The target is a DUF1579 domain-containing protein from Amycolatopsis.

Target sequence: MDTRLIGYWSDQEVHPGSPEYTELGFRADGSGWMYWASWSTEFVVHRFGWHLPAPGMLIGRLHLTVGGEWSMDGGDVTHLAEYREEVDTVVELGWAIGPGPELTLDRPLDDALGGRRFRPVEEGGTDPTPAGA

Starting binder sequence: MSILMQLVLIYFYHMNQLYKALSEYVAENPDDEEAAELLEELFERYGDGDEDEVDEVLDELMEYFKDNEEIAELLEEAREAFEAVKEERDRR

Structure prediction before any mutation:
Amino acid sequence: MDTRLIGYWSDQEVHPGSPEYTELGFRADGSGWMYWASWSTEFVVHRFGWHLPAPGMLIGRLHLTVGGEWSMDGGDVTHLAEYREEVDTVVELGWAIGPGPELTLDRPLDDALGGRRFRPVEEGGTDPTPAGA
Amino acid sequence: MSILMQLVLIYFYHMNQLYKALSEYVAENPDDEEAAELLEELFERYGDGDEDEVDEVLDELMEYFKDNEEIAELLEEAREAFEAVKEERDRR
């Protein structure tokens, strides 16, 4: 099993001035998440199971979407979940890791939110899924 | 939450506060056509995500609003937050 995907990835380094931020988490137990946030204080988290059926191919099965608004209070970020939806959506896409390292997806995990090019973030990133809603 | 995500959200917060303050200023000062143009320029350049263009529009705003203490402070906070994101990126 190709283990290079396991970890945390962000698209901020590709577009550091961007008004949107996407972070992906791929855990060794086959769970993962996609976090998206905008400067206009919106956020979405997708939770998914994942596996690699063939070289360069990724299947994600999205099972939970949480979204709402984030805010800043005293320097601390807080996420207020306004909705929580159980889903059953399968996404199949190509992936590659090139120099950098840089993860490239041939399509976004959520084509409404984008995010196709990523670089690693520090190990120890936490699950961004908020409680509630 | 990764350190990078935290810094990016702080940066987003300050850009949002800056945008709100500038929007309010433009609404209260409709004769200040250059401020309205600069606000539109911020929105366009920030929306396109080029690091150098964000720095350039912040420079233009800082010069234009240097005598407005409230807006100048928000501009400095937005600049500092953006620099923190860039520094975290470059640490790697």

All structures and outcomes here are computed rather than measured, with each mutation's effect inferred from a model of the complex.

## Step 1: Leu9Tyr

Predicted affinity for the Leu9Tyr variant stays about the same, so the starting sequence remains the working design. Leu9, in the binder's first helix, packs against target Trp70 and Val77. Tyrosine keeps these contacts and hydrogen-bonds to target Tyr35 and His79, but hydrogen bonds from the binder's N-terminus disappear, perhaps offsetting the gain.

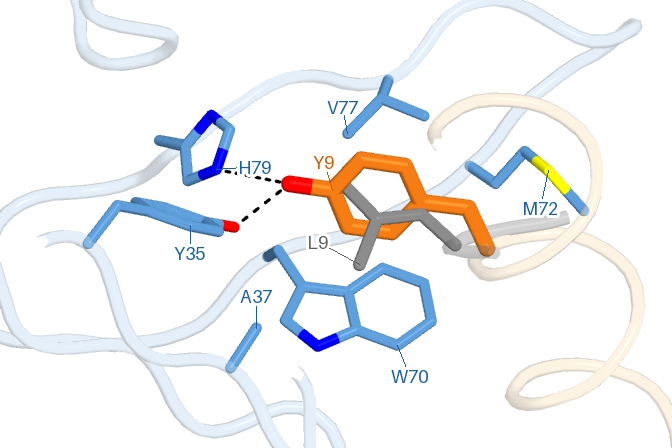
Leu9Tyr near target Tyr35, Trp70, Val77 and His79, with the old side chain gray, the new one orange and target residues blue. Each close-up shows one of several predicted models, with close polar atoms joined by dashes; the text counts only contacts that most of the models share.

## Step 2: Glu51Tyr

With Glu51Tyr, modelled binding gets worse, and the mutation is dropped. Both side chains, in the binder's third helix, lie against target Pro16. Aromatic rings often stack well on proline, but this one finds no new partner, and the binder's Phe82 and Arg89 lose contact with target Gly17 and Pro16, respectively.

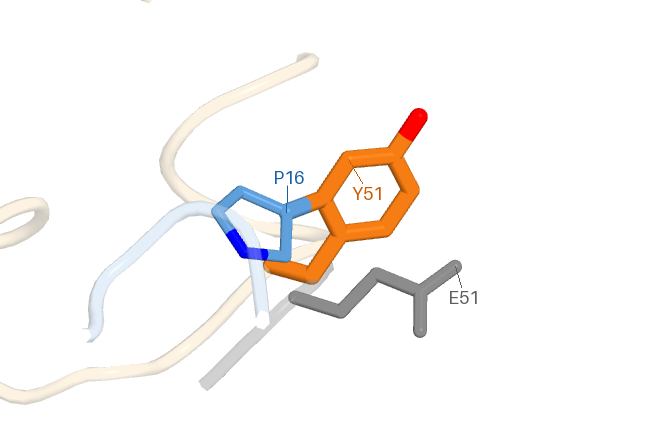
Glu51Tyr beside target Pro16.

## Step 3: Ser2His/Glu51Phe

In predicted binding, Ser2His/Glu51Phe is neither a clear gain nor a loss, and is not kept. Histidine preserves serine's hydrogen bond to target Glu23, while phenylalanine touches target His15 as well as Pro16. A ring at binder position 51 is therefore tolerable, at least in this pairing.

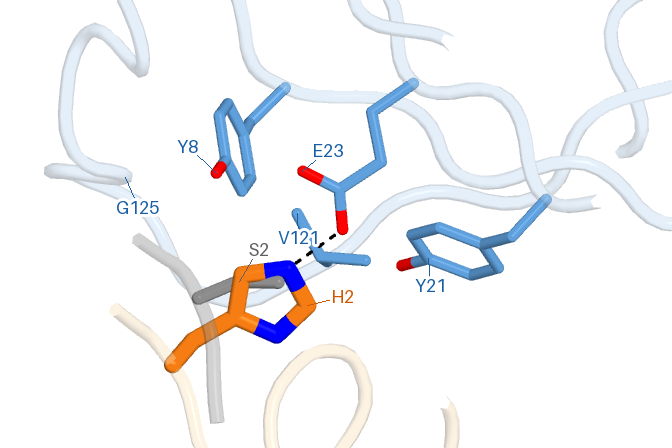
Ser2His near target Glu23 and Val121.

## Step 4: Ser2Ala

Following Ser2Ala, the target is expected to be bound about as well as by the working design, which stands. Alanine lacks the hydroxyl that bonds to target Glu23 and only grazes target Val121. That hydrogen bond, from a terminal loop, apparently contributes little.

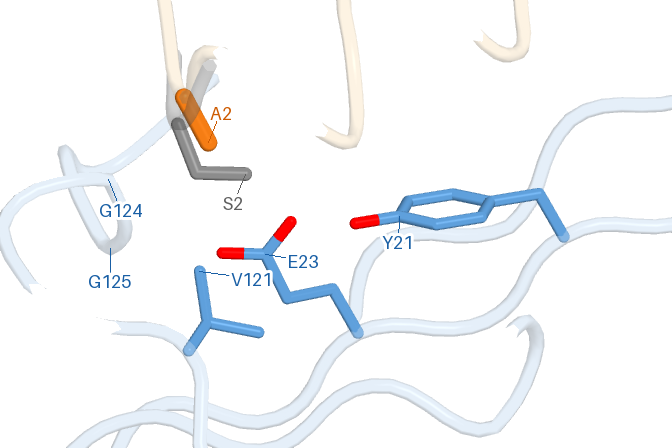
Ser2Ala near target Glu23, Val121 and Gly124.

## Step 5: Arg89Lys

After Arg89Lys, computed affinity is essentially the same, and arginine stays. In the binder's fourth helix, arginine lies against target Glu13 and Pro16. Lysine keeps the positive charge but hydrogen-bonds to the backbone of target Val14 instead, seemingly an even exchange.

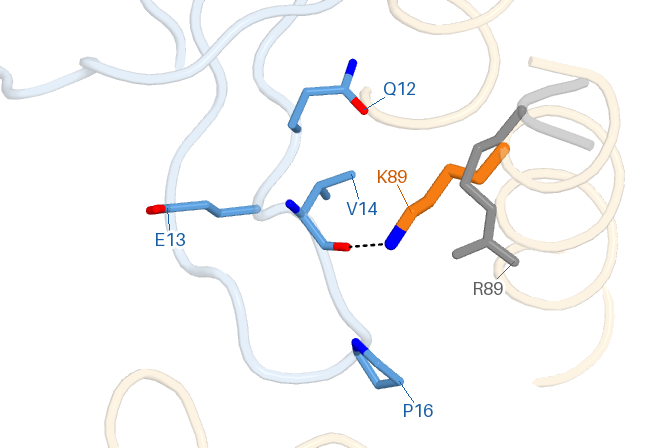
Arg89Lys near target Glu13, Val14 and Pro16.

## Step 6: Ser2Lys/Val54Tyr

Carrying Ser2Lys/Val54Tyr, the binder is predicted to attach less firmly, and the pair is discarded. Lysine gives up the bond to target Glu23 and lies along target Glu123 and Gly124. Tyrosine, in the third helix, meets target Pro16 where valine met Gly17, and binder Phe12 loses target Pro19. The larger ring may disturb the fit against this loop, though either mutation could be responsible.

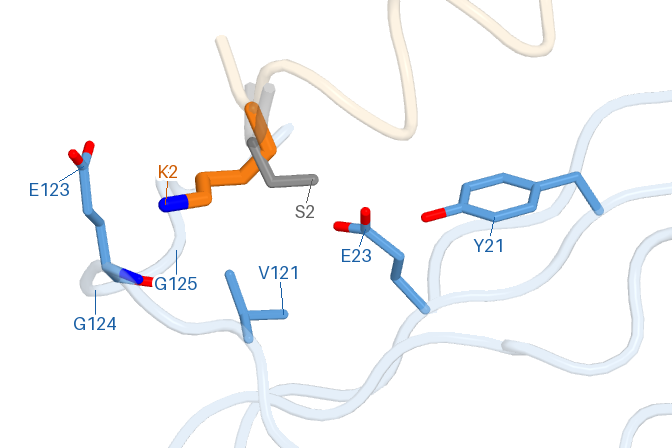
Ser2Lys near target Glu23, Val121, Glu123 and Gly124.

## Step 7: Met1Tyr/Tyr19Val

Predicted affinity for the Met1Tyr/Tyr19Val variant goes down, and neither mutation is retained. Tyr1 keeps a backbone hydrogen bond to target Thr126 but loses methionine's packing on target Val77. Val19, in the first helix, still reaches target Trp39 with a much smaller side chain. Reduced nonpolar contact at either site could explain the decline.

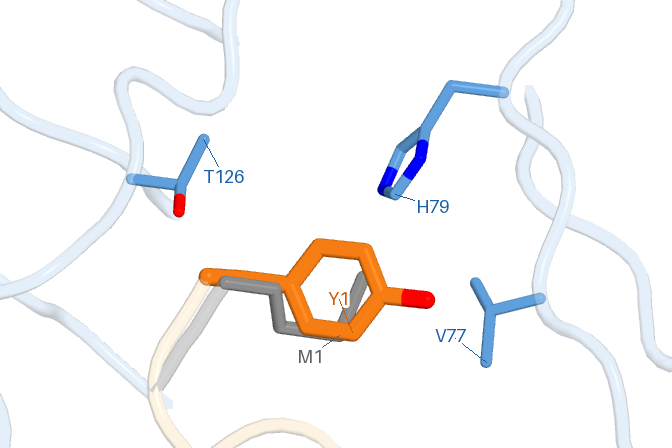
Met1Tyr near target Val77, His79 and Thr126.

## Step 8: Arg89Met

With Arg89Met, modelled binding stays roughly where it was, as does the working design. Methionine leaves target Glu13 and Pro16 to pack on Val14. Since arginine, lysine and methionine perform alike, binder position 89 seems not to need a charge.

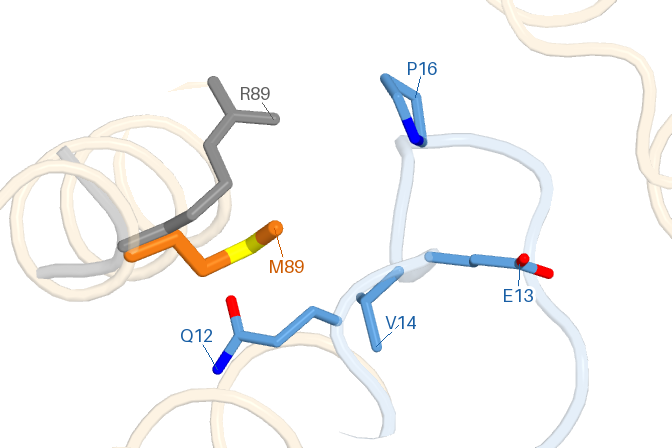
Arg89Met near target Glu13, Val14 and Pro16.

## Step 9: Tyr13Phe

Tyr13Phe is about level with the working design in predicted binding and is not adopted. Either ring, projecting from the first helix, packs against target Trp70 and Met72. The hydroxyl appears dispensable, as suits these largely nonpolar partners.

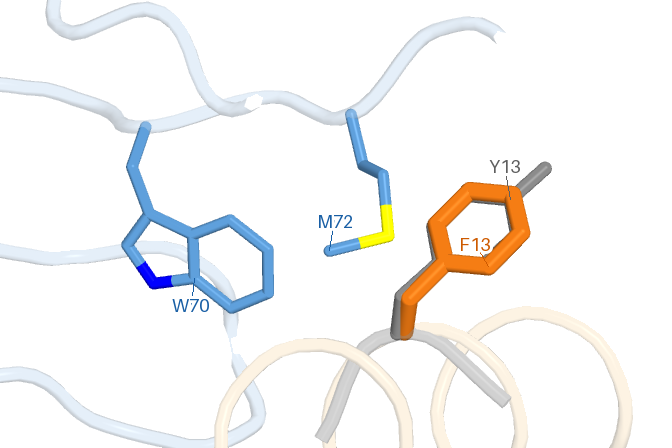
Tyr13Phe beside target Trp70 and Met72.

## Step 10: Leu9Trp

Following Leu9Trp, the target is expected to be bound less well, so leucine stays. The indole keeps leucine's partners, hydrogen-bonds to target Tyr35 and touches target His79. Elsewhere, binder Met1, Phe82 and Arg89 each lose a contact. The site may accommodate leucine or tyrosine, but accept tryptophan only by shifting the binder.

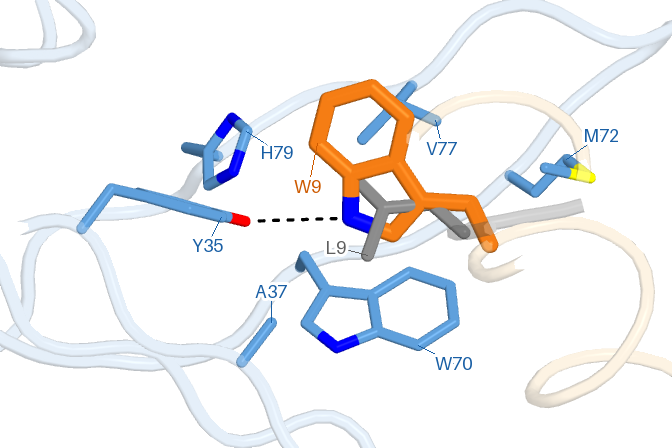
Leu9Trp among target Tyr35, Trp70, Val77 and His79.

## Step 11: Tyr13Trp

After Tyr13Trp, computed affinity is higher, and this variant becomes the working design. Tryptophan retains the packing on target Trp70 and Met72 and extends it to target Thr41 and Ser71. The broader ring probably covers strand surface that tyrosine and phenylalanine leave exposed. The gain comes despite losing the backbone bond between binder Met1 and target Thr126.

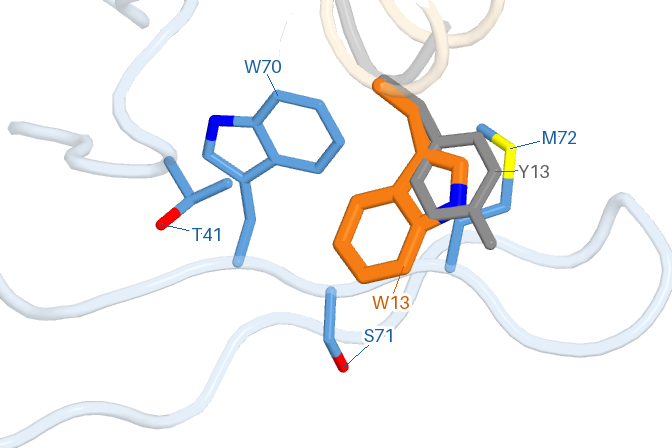
Tyr13Trp against target Thr41, Trp70, Ser71 and Met72.

## Step 12: Leu4Phe/Phe12Leu

Carrying Leu4Phe/Phe12Leu, the binder is predicted to attach about as firmly, and the pair is set aside. Both sites lie in the first helix. Phe4 rests on target Tyr21, as leucine did. Leu12 gives up target Glu20 and Tyr21 but holds Pro19, Ser38, Trp39 and Trp70, suggesting that this hollow can be filled without a ring.

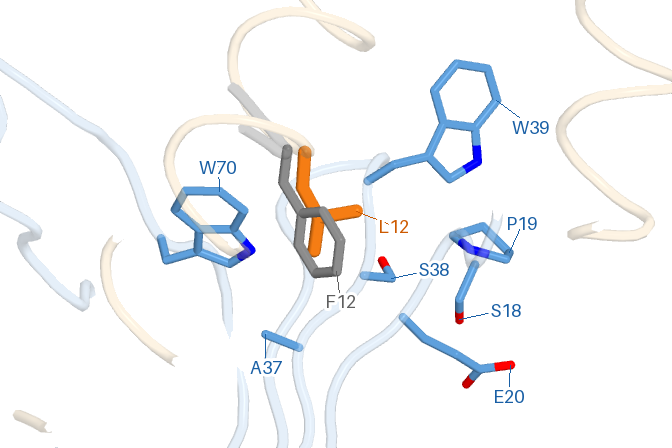
Phe12Leu among target Pro19, Ser38, Trp39 and Trp70.

## Step 13: Asn16Glu/Val54Met

Predicted affinity for the Asn16Glu/Val54Met variant falls sharply, and it is rejected. Asn16, in the first helix, hydrogen-bonds to the backbone of target Trp39. Glutamate, longer and unable to donate a hydrogen bond, loses this link, and binder Trp13 loses target Thr41 and Ser71. Met54 packs on target Pro16 and Gly17, where valine made only glancing contact with Gly17. The broken bond is a plausible cause, although methionine may share responsibility.

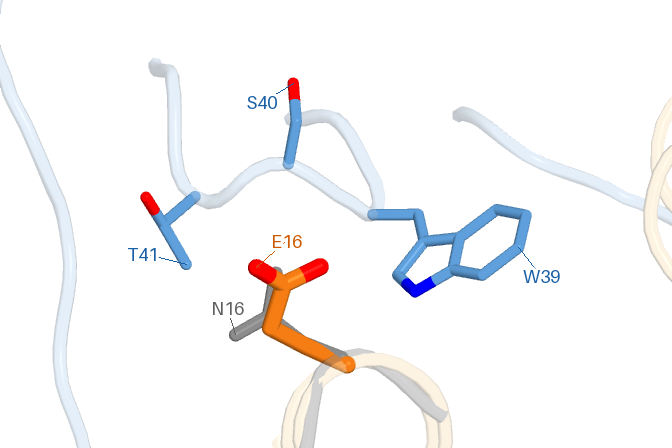
Asn16Glu near target Trp39, Ser40 and Thr41.

## Step 14: Ile3Arg

With Ile3Arg, modelled binding hardly changes, and isoleucine stays. Near the start of the first helix, isoleucine touches target Glu123. Arginine might pair with that acid, yet settles on no target residue, suggesting a peripheral position.

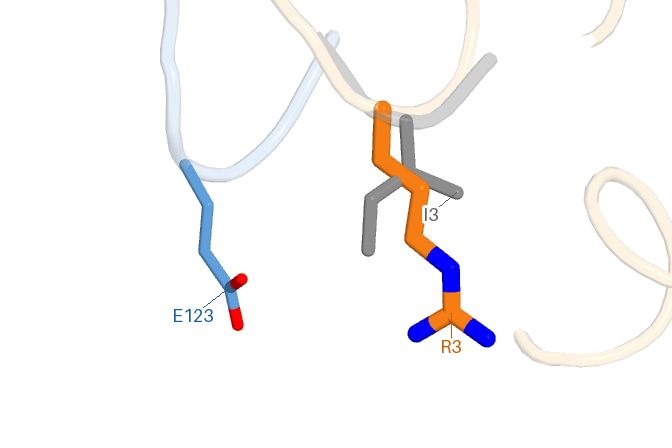
Ile3Arg near target Glu123.

## Step 15: Phe12Leu/Tyr19Ile

In predicted binding, Phe12Leu/Tyr19Ile is an improvement and becomes the working design, with Trp13 retained. Leu12 sits as in step 12, and Ile19 takes over tyrosine's contact with target Trp39. Binder Asn16 now packs on target Trp39 and Thr41, and binder Tyr11 hydrogen-bonds to the backbone of target Gly17. The smaller side chains may let the helix seat more closely. Neither mutation is tested alone, so the credit belongs to the pair.

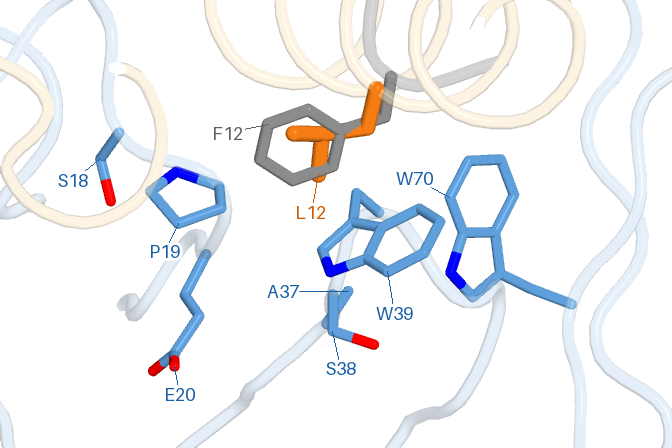
Phe12Leu near target Pro19, Ser38, Trp39 and Trp70.

## Step 16: Gly47Asn

Following Gly47Asn, the target is expected to be bound less well, so glycine stays. Both residues, in the second helix, only brush target Pro19, while binder Val54 loses target Gly17. The contacts explain little; glycine's small size or backbone freedom may help position the nearby binder loop.

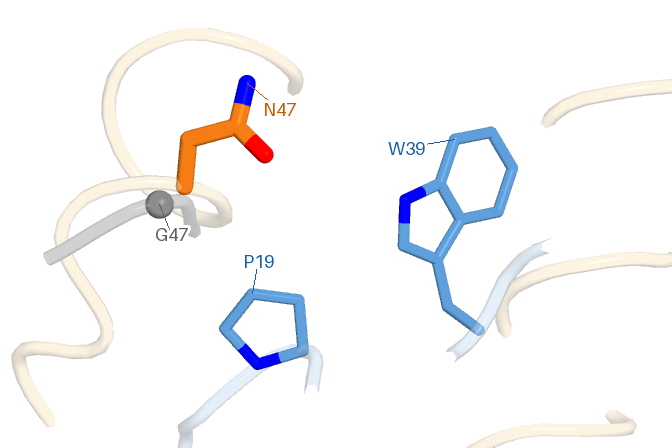
Gly47Asn near target Pro19 and Trp39.

## Step 17: Gly49Glu/Glu51Gln

After Gly49Glu/Glu51Gln, computed affinity is lower, and the pair is dropped. Gly49, in that binder loop, shares a backbone hydrogen bond with target Gly17. Glutamate loses it and merely grazes target His15, while Gln51 touches target His15 and Pro16. Close backbone approach may require glycine, but the mutations' effects are not separated.

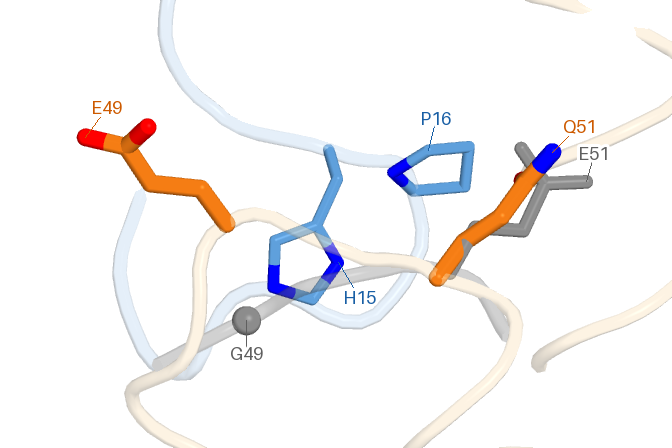
Gly49Glu/Glu51Gln near target His15 and Pro16, with the old binder laid onto the new pose.

## Step 18: Met5Phe

Carrying Met5Phe, the binder is predicted to attach with similar firmness, and methionine is kept. Either side chain packs from the first helix against target Tyr21 and Tyr35. The ring gains no partner, and binder Met1 loses target Val77 without an evident net cost.

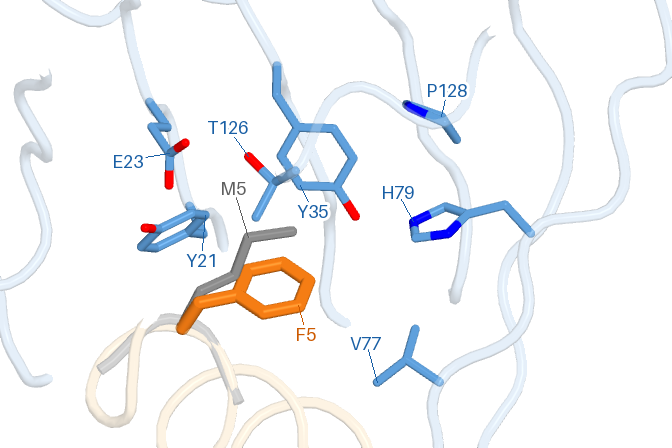
Met5Phe beside target Tyr21 and Tyr35.

## Step 19: Met5Phe/Glu51Gln

Predicted affinity for the Met5Phe/Glu51Gln variant goes down, leaving the working design unchanged. Phe5 packs as before and Gln51 still touches target Pro16, but binder Val54 loses target Gly17. Because Met5Phe alone is neutral, Glu51Gln is implicated, at least in this combination. The contacts do not show why glutamate does better.

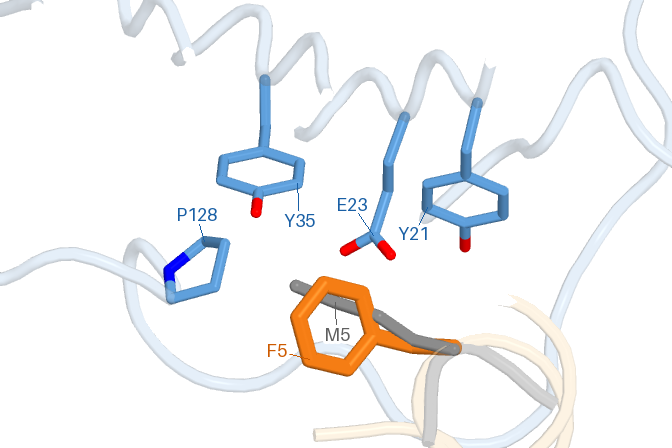
Met5Phe near target Tyr21, Glu23 and Tyr35.

## What the target asks of a binder

The best design comes from step 15 and carries Phe12Leu/Tyr13Trp/Tyr19Ile. Its predicted binding is far better than the starting binder's, and its interface is modelled with confidence.

Final binder sequence: MSILMQLVLIYLWHMNQLIKALSEYVAENPDDEEAAELLEELFERYGDGDEDEVDEVLDELMEYFKDNEEIAELLEEAREAFEAVKEERDRR

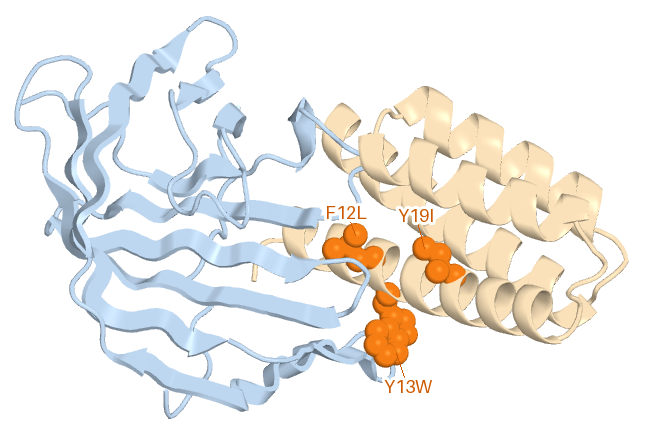
The whole final complex, with the target pale blue, the binder pale orange and side chains that differ from the start as orange spheres.

The predictions favor an interface carried by the binder's first helix, with nonpolar side chains sized to each site. Binder position 13 benefits from tryptophan spanning target Thr41, Trp70, Ser71 and Met72. Leu12 and Ile19 work together around target Trp39, with Asn16 between them bonding to its backbone. Position 9 accepts leucine or tyrosine against target Trp70 and Val77, and position 5 accepts methionine or phenylalanine against target Tyr21 and Tyr35.

Along the target loop from Pro16 to Pro19, the predictions favor keeping binder Gly47, Gly49, Glu51 and Val54, though the evidence for Gly49 and Val54 comes only from paired mutations. Binder positions 2, 3 and 89 appear permissive. The predictions argue against tryptophan at 9, asparagine at 47, tyrosine and probably glutamine at 51, and above all the Asn16Glu/Val54Met pair.